# Interface mutations in a minibinder against a bacterial DUF3052 domain-containing protein

Target sequence: MTQTGYSGRPLSRKLGLKPGMTCWRAEMPEDIADLLNAQEPGQLVMASPTPMLDCAHVFVREKDVLSLHLADLRDLLAPDGMIWVSWPKKSSKMPTTVTEDVIRDICLPMGLVDVKVCAVDTVWSGLKLVIRKEKRAEQKEKLAVQASRSAGNQSGQSNGR

Starting binder sequence: FMEKMTKKQKIKFSRKQAKRFLLRIILNPIVLEQVKKVYDEESFQIFLKKYNKGYKEYFKKLQ

Predicted starting complex, target first:
């Protein structure tokens, strides 16, 4: 009744979370995190961004913070990965410099495109970003080269580790 | 009730899932720690043993 009184799909399914995804979250409210952890317990929530990332979800109120997050995440994203950007709804009255247009202005030059909008809760909107289809092969190759270097370095690298 | 104990926790890795985990672990070994927190460790260790043996062979073939 309470959390089940409103029809609709679980938030984890609206966000496309699936078992086995590596996920990173920036400033996600604790109640949203608890909900998503319960709804999709098979996700691998990382303490920091990691290469070949399946899902990042960043909660932002300022466009400069958003820009820094997207710049850091773009090269880490799996070719089929996603970045959810959440920002305050106008109805929440929370001050923000982030709008859907601002998100596009920042992400499109990086080769990201918006593909889906979703209300995360009564405060936060969400916009799903993915790598442009035509840039995914390049991202896949870049990550594969990086993995080859990591594998080859295991035998030759003795410094510090 | 959510079934106190998920039975057995079907921690079967599809071939697609297995391939995704291996590459992510190669790129960042800390991913293995997260897999252990979420998935049945015994069955995952069996899987990793198989794929650790094959991962060196895999990258040899690419050269």
């Amino acid at each position: 009744m309470t959390q089940t009184g409103y029809s609709g799909r679980p938030l984890s399914r609206k966000l496309g979370l699936k078992p086995g995804m590596t996920c990173w979250r920036a400033e996600m409210p604790e109640d949203i995190a608890d909900l998503l952890n319960a709804q999709e317990p098979g996700q691998l929530v990382m303490a920091s961004p990691t290469p070949m990332l399946d899902c990042a979800h960043v909660f932002v109120r300022e466009k400069d913070v958003l820009s820094l997050h997207l710049a850091d995440l773009r090269d880490l994203l799996a070719p089929d990965g996603m970045i959810w950007v959440s920002w305050p709804k106008k109805s929440s009255k929370m001050p923000t410099t982030v709008t859907e247009d601002v998100i596009r202005d920042i992400c499109l030059p990086m080769g990201l495109v918006d593909v889906k909008v979703c209300a995360v809760d009564t405060v936060w909107s969400g916009l799903k970003l993915v790598i442009r289809k035509e840039k995914r092969a390049e991202q896949k190759e870049k990550l594969a080269v990086q993995a080859s270097r990591s594998a080859g370095n295991q035998s030759g690298q003795s410094n510090g580790r | 009730f959510m079934e106190k104990m998920t039975k057995k926790q079907k921690i079967k890795f599809s071939r697609k899932q297995a391939k995704r985990f291996l590459l992510r672990i190669i790129l960042n070994p800390i991913v293995l720690e997260q897999v252990k927190k979420v998935y049945d460790e015994e069955s995952f260790q069996i899987f990793l043993k198989k794929y650790n043996k094959g991962y060196k062979e895999y990258f040899k073939k690419l050269q």

The site on the DUF3052 domain-containing protein combines loop residues (P19–M21, P41–M46, T50–M52, D54 and A78), the strand residue T22 and a helical stretch from L143 to Q154. In the 63-residue starting binder, helix 1 runs past target M52 and D54, helix 2 covers target L44 and M46, and helix 3 lies against the target helix.

Everything said here about binding comes from computed structures, not from measurements. Each mutant is made from the best design so far and compared with it.

## Helices 1 and 2 against the target loops

The first mutant is F21L + R24S. F21 rests on target G20 and L44, while R24 lies against target M52, hydrogen-bonds to its backbone and forms a salt bridge with target D54. Computed binding goes up sharply, and both mutations are kept. L21 retains the L44 contact and S24 the backbone bond, and the binder shifts so that its Q9, V31 and Q34 reach target P41, T50 and V45, respectively. Smaller side chains may let it settle differently, but neither mutation can be credited alone.

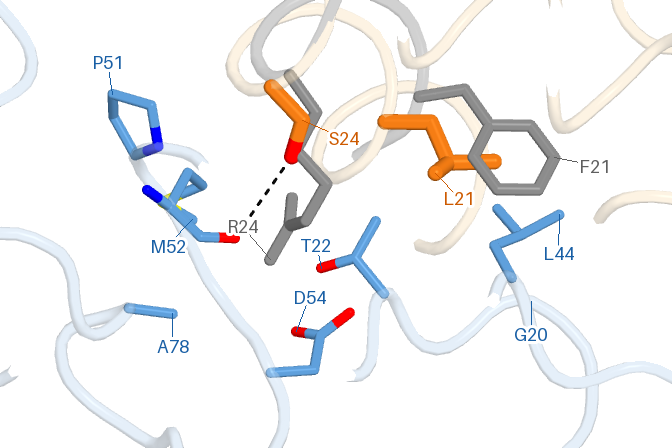
F21L + R24S near target G20, L44, M52 and D54, with old side chains in gray, new ones in orange and target residues in blue. The close-ups each come from a single predicted structure, whose polar contacts are dashed; the text follows the consensus of the predictions, so the two can differ.

K4→R + N28→M changes a lysine with no stable target contact and a loop asparagine that touches target T50. Computed binding drops steeply. The mutant cannot be placed reliably on the target, so contacts offer no explanation, although the turn between helices may prefer a small polar residue.

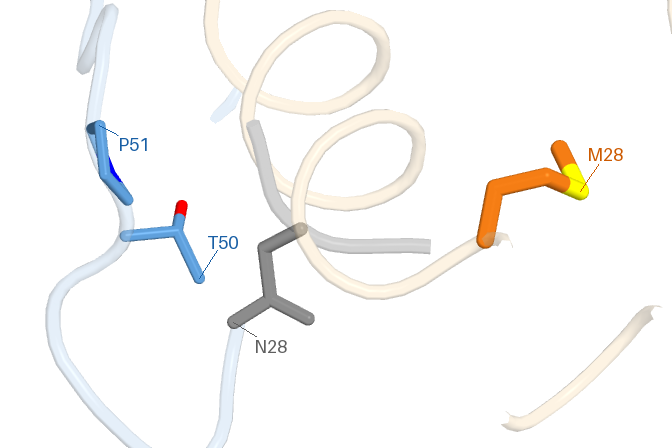
N28→M near target T50 and P51, with the mutant superposed on the earlier design's pose.

In Q9→T + S24→Y, the original glutamine touches target P41 and the serine bonds to the backbone of target M52. The result is a large fall in computed binding, with no dependable model of the complex. Tyrosine may fit poorly here, or β-branched threonine may weaken helix 1.

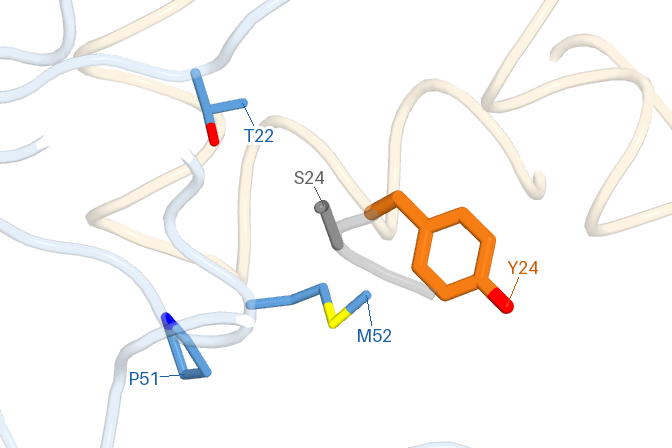
S24→Y near target T22, P51 and M52, overlaid on the earlier design's pose.

R20→Y + Q34→V replaces an arginine paired with target D54 and D80, and a glutamine that covers target L44 and M46 and bonds to the V45 backbone. Computed binding goes far down, and the binder's placement is uncertain. Loss of polar anchors is a plausible cause, since tyrosine lacks the positive charge and the valine side chain cannot hydrogen-bond.

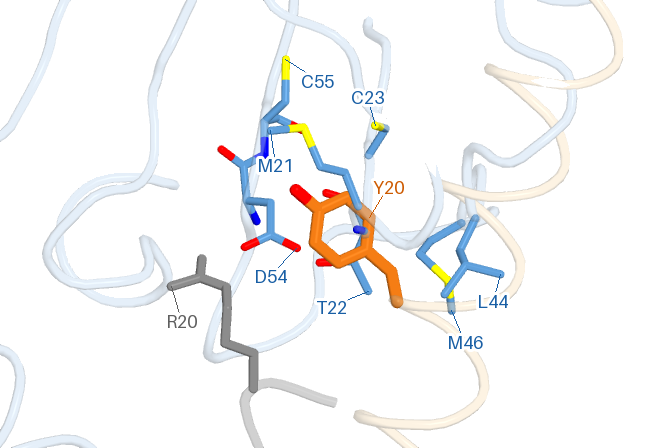
R20→Y near target M21, T22 and D54, overlaid on the earlier design's pose.

S24→W + I30→D alters the serine bonded to target M52 and an isoleucine that only grazes target M46 and T50. Computed binding rises, making this the best design so far. W24 keeps the backbone bond, lies across target T22, M52 and D54, and hydrogen-bonds to D54, while D30 stays peripheral. The binder shifts, bringing its F1 onto target P41 and G42. The indole's broad face and NH donor may account for the gain, though D30 could contribute.

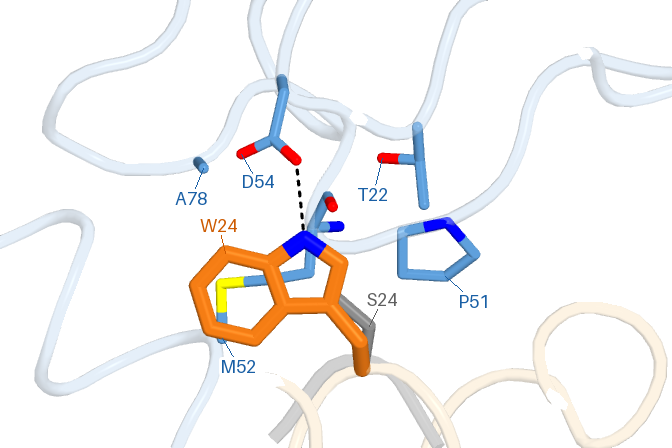
S24→W beside target T22, M52 and D54.

W24→I + V31→Q exchanges that tryptophan along with a valine seated on target T22 and M46. Computed binding falls markedly. I24 touches only target M52, Q31 only target M46, and binder L23 and L27 lose their hold on M52. Both the missing hydrogen bonds and the thinner nonpolar packing could be responsible.

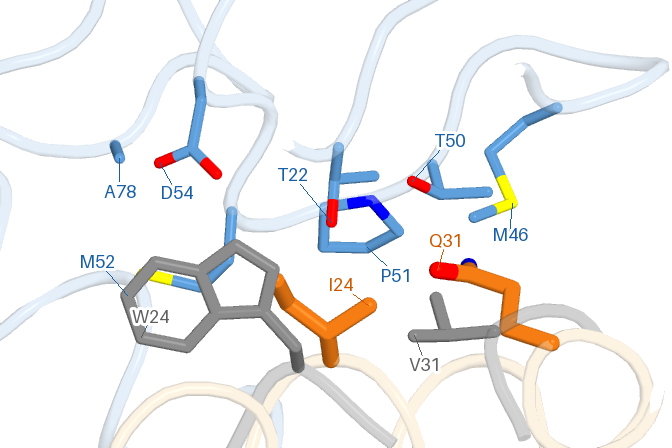
W24→I + V31→Q with target T22, M46, M52 and D54.

In Q17→K + V38→D, the glutamine skims target P19 and G20, and the valine sits on target G42 and L44. Computed binding goes down heavily, and no reliable pose emerges. A carboxylate beside that leucine would probably shed water without gaining a partner, although K17 may also play a part.

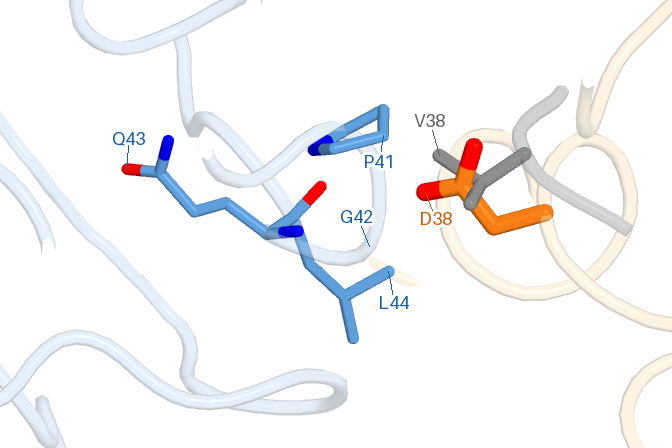
V38→D near target P41–L44, superposed on the earlier design's pose.

## The M52 loop and the target helix

W24→R + F59→I replaces the tryptophan spanning target T22, M52 and D54, and a phenylalanine that now touches target S155. Computed binding goes up, and both mutations carry forward alongside L21 and D30. R24 holds M52 by packing and a backbone bond and restores the D54 salt bridge, while I59 meets target A151. Binder N28 and Q34 gain hydrogen bonds to target T50 and V45. Charge pairing, a closer fit between helices, or both may underlie the rise.

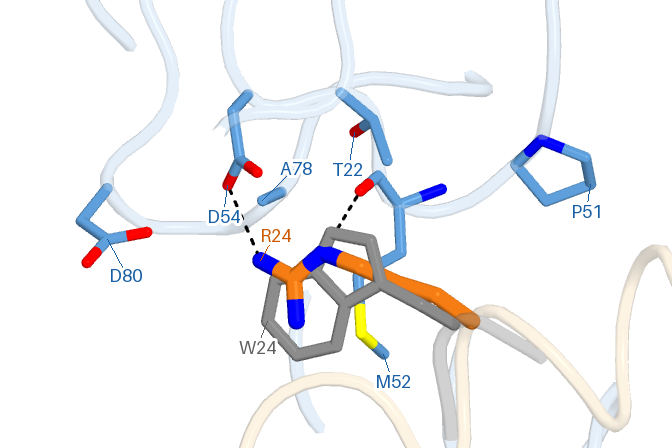
W24→R beside target M52, D54 and D80.

I26→K + V35→F changes an isoleucine lying on target A147 and A151 and a valine on target L44. Computed binding is about level, so the mutant is not adopted. K26 hydrogen-bonds to target A147 and S150, and F35 still covers L44. These bonds may be offset by contacts that helix 3 loses with target A151 and Q154.

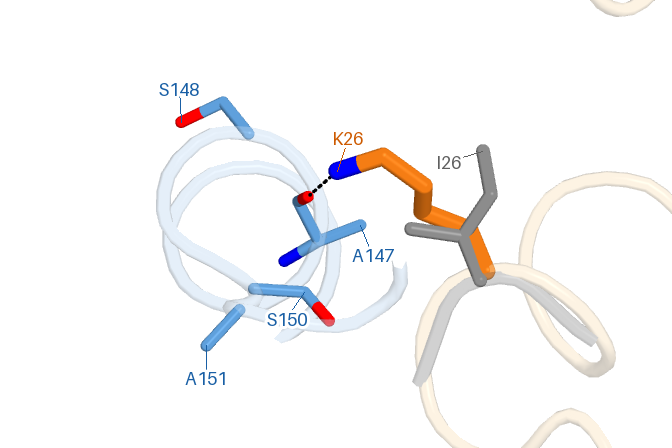
I26→K against target A147, S148, S150 and A151.

R24→P + I26→V removes the arginine engaging target M52 and D54 and shortens the isoleucine on target A147 and A151. Computed binding hardly moves, and neither mutation is retained. P24 merely rests on M52, while V26 keeps both alanine contacts and adds a backbone bond to target Q154. Proline usually strains a helix, and the contacts do not clearly explain its tolerance here.

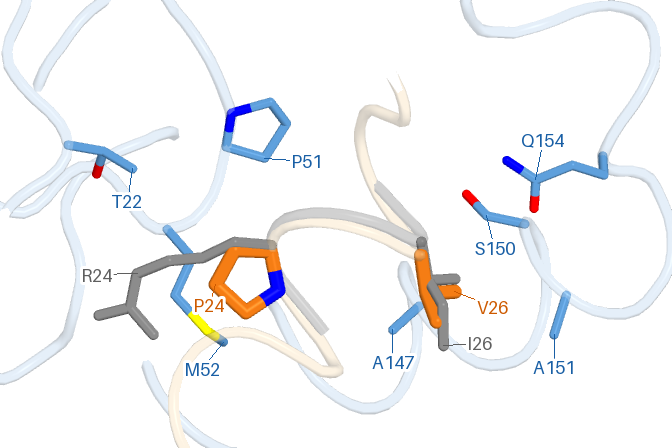
R24→P + I26→V with target M52, A147, A151 and Q154.

L21→A + L27→Y replaces one leucine in slight contact with target G20, T22 and L44 and another nestled among target P51, M52, Q146 and A147. A large decrease in computed binding follows. Y27 reaches target L143 but leaves P51 and Q146, and the binder shifts, losing its F1 and F13 contacts. Tyrosine may be too bulky for this niche, though A21 is not tested separately.

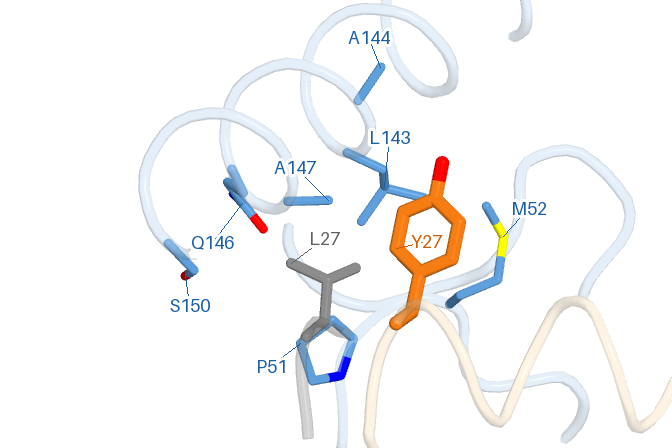
L27→Y among target P51, M52, L143, Q146 and A147.

I26→E + L27→M varies the same L27 together with its neighbor on target A147 and A151. Computed binding holds steady, and the best design so far stands. M27 reproduces the leucine's contacts, suggesting that a flexible nonpolar chain suits the niche. E26 hydrogen-bonds to target S150 and A151, while binder Q34 and Y55 lose hydrogen bonds.

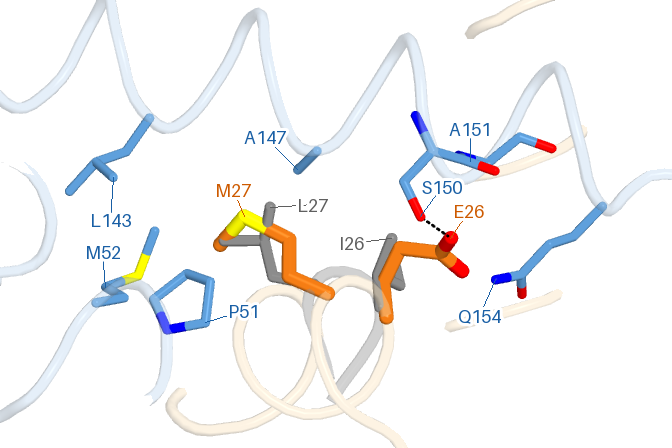
I26→E + L27→M with target P51, M52, A147, S150 and A151.

## The flanks at target P19 and S148, and the center at D54

In Q17→S + Y58→F, the glutamine brushes target P19 and G20, and the tyrosine touches target A151 and bonds to the S148 backbone. There is little change in computed binding, and the pair is set aside. S17 has no persistent contact, whereas F58 lies on target A147, S148 and A151, perhaps making up for the lost hydroxyl.

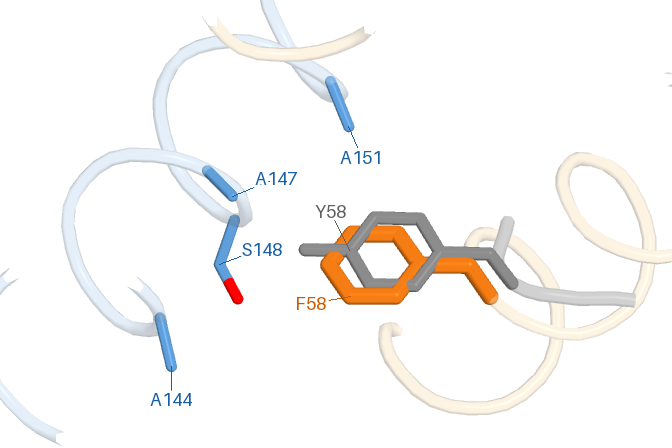
Y58→F against target A144, A147, S148 and A151.

R24→A + L62→T trims the arginine on target M52 and D54 and a leucine on target S148. Computed binding stays much the same, and the mutant goes no further. A24 only grazes target P51 and M52, and T62 makes no lasting contact. The R24 salt bridge therefore seems dispensable, possibly because binder R20 also pairs with D54.

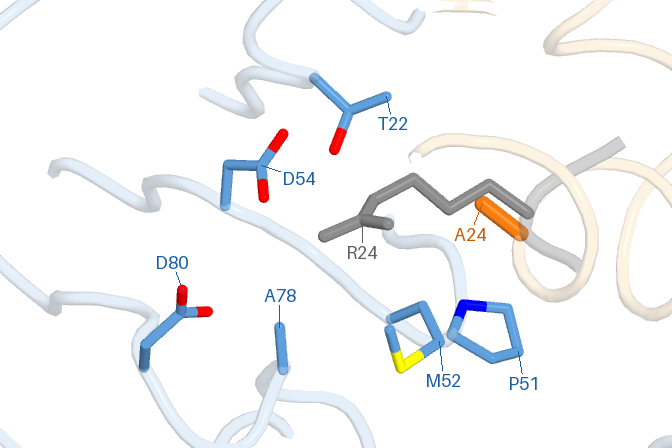
R24→A near target P51, M52 and D54.

Q9→E + F13→W changes a glutamine that now lacks a steady partner and a phenylalanine resting on target P19. Computed binding is essentially unaltered, and neither mutation is kept. E9 remains unengaged and W13 covers target P19 and G20, so this edge appears to accept a larger ring without rewarding it.

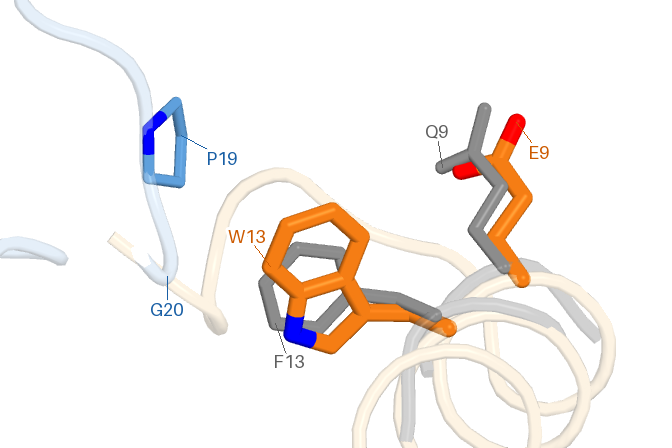
Q9→E + F13→W with target P19 and G20.

R20→N + Y58→F replaces the arginine that bonds to the target G20 backbone and pairs with target D54, plus the tyrosine on target S148 and A151. Computed binding goes down sharply. Neither new residue keeps a stable contact, and binder F1 and N28 lose interactions too. Because Y58→F is tolerated alongside Q17→S, the loss of R20 is the likelier cause.

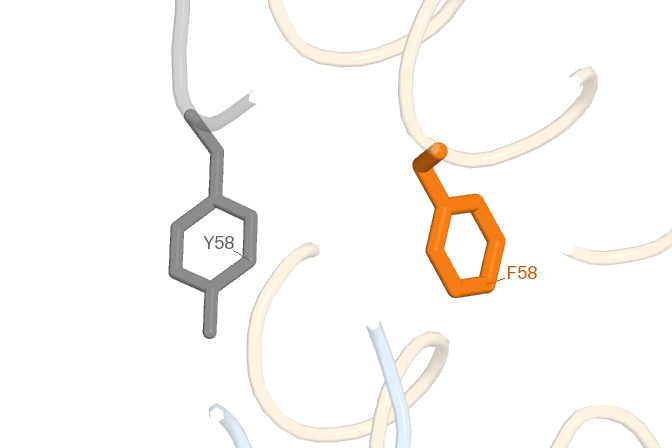
Y58→F with the old binder superposed on the new pose and no target residue near enough to draw.

F13→M + R24→H alters the ring on target P19 and the arginine on target M52 and D54. Computed binding falls a long way. H24 still hydrogen-bonds to both partners, but M13 disengages and binder F1 leaves target P41 and G42. Since position 24 tolerates alanine, losing the aromatic at 13 may matter more, although a poor histidine fit is not excluded.

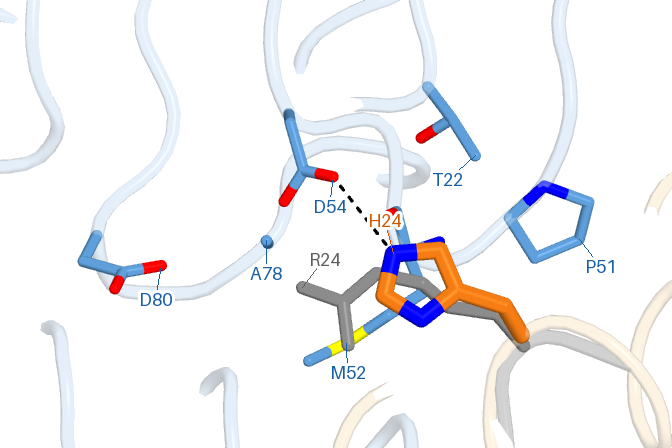
R24→H beside target T22, M52 and D54.

## The interface as a whole

The best design overall is the one produced by W24→R + F59→I. It differs from the start by F21→L + I30→D + F59→I, with position 24 back at arginine. Its computed binding is far above that of the start, and its interface is predicted with confidence.

Final binder sequence: FMEKMTKKQKIKFSRKQAKRLLLRIILNPDVLEQVKKVYDEESFQIFLKKYNKGYKEYIKKLQ

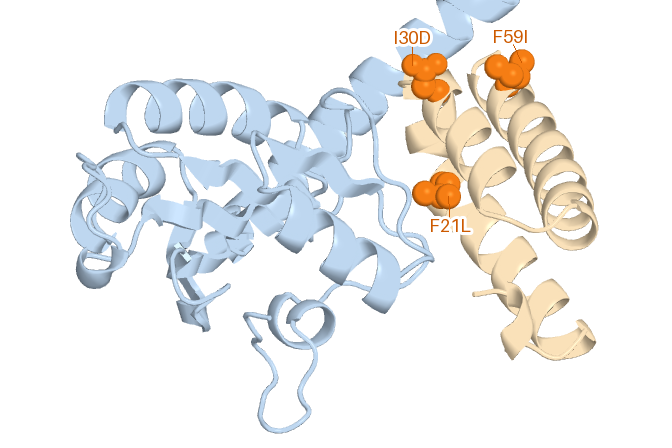
The final complex, with the target in pale blue, the binder in pale orange and side chains that differ from the start as orange spheres.

Because the mutations come in pairs, preferences at single positions are inferences. The predictions favor arginine at binder position 20, facing target G20 and D54, and leucine or methionine at 27, between target M52 and A147. They favor nonpolar residues at binder 31, 35 and 38 over target L44 and M46, flanked by the hydrogen-bonding binder residues N28 and Q34, and an aromatic ring at 13 on target P19. Leucine at 21 and isoleucine at 59, together with aspartate at 30, are preferred to the starting residues.

Binder positions 26 and 58 appear more permissive. Position 24 follows no simple rule of size or charge: arginine, tryptophan, serine, alanine and proline all occur in mutants whose computed binding holds or rises, whereas tyrosine, isoleucine and histidine occur in mutants where it falls. The predictions argue against removing the binder's charge at 20 or its ring at 13, placing tyrosine at 27, or putting polar or charged side chains at 31 and 38 against the target's hydrophobic patch.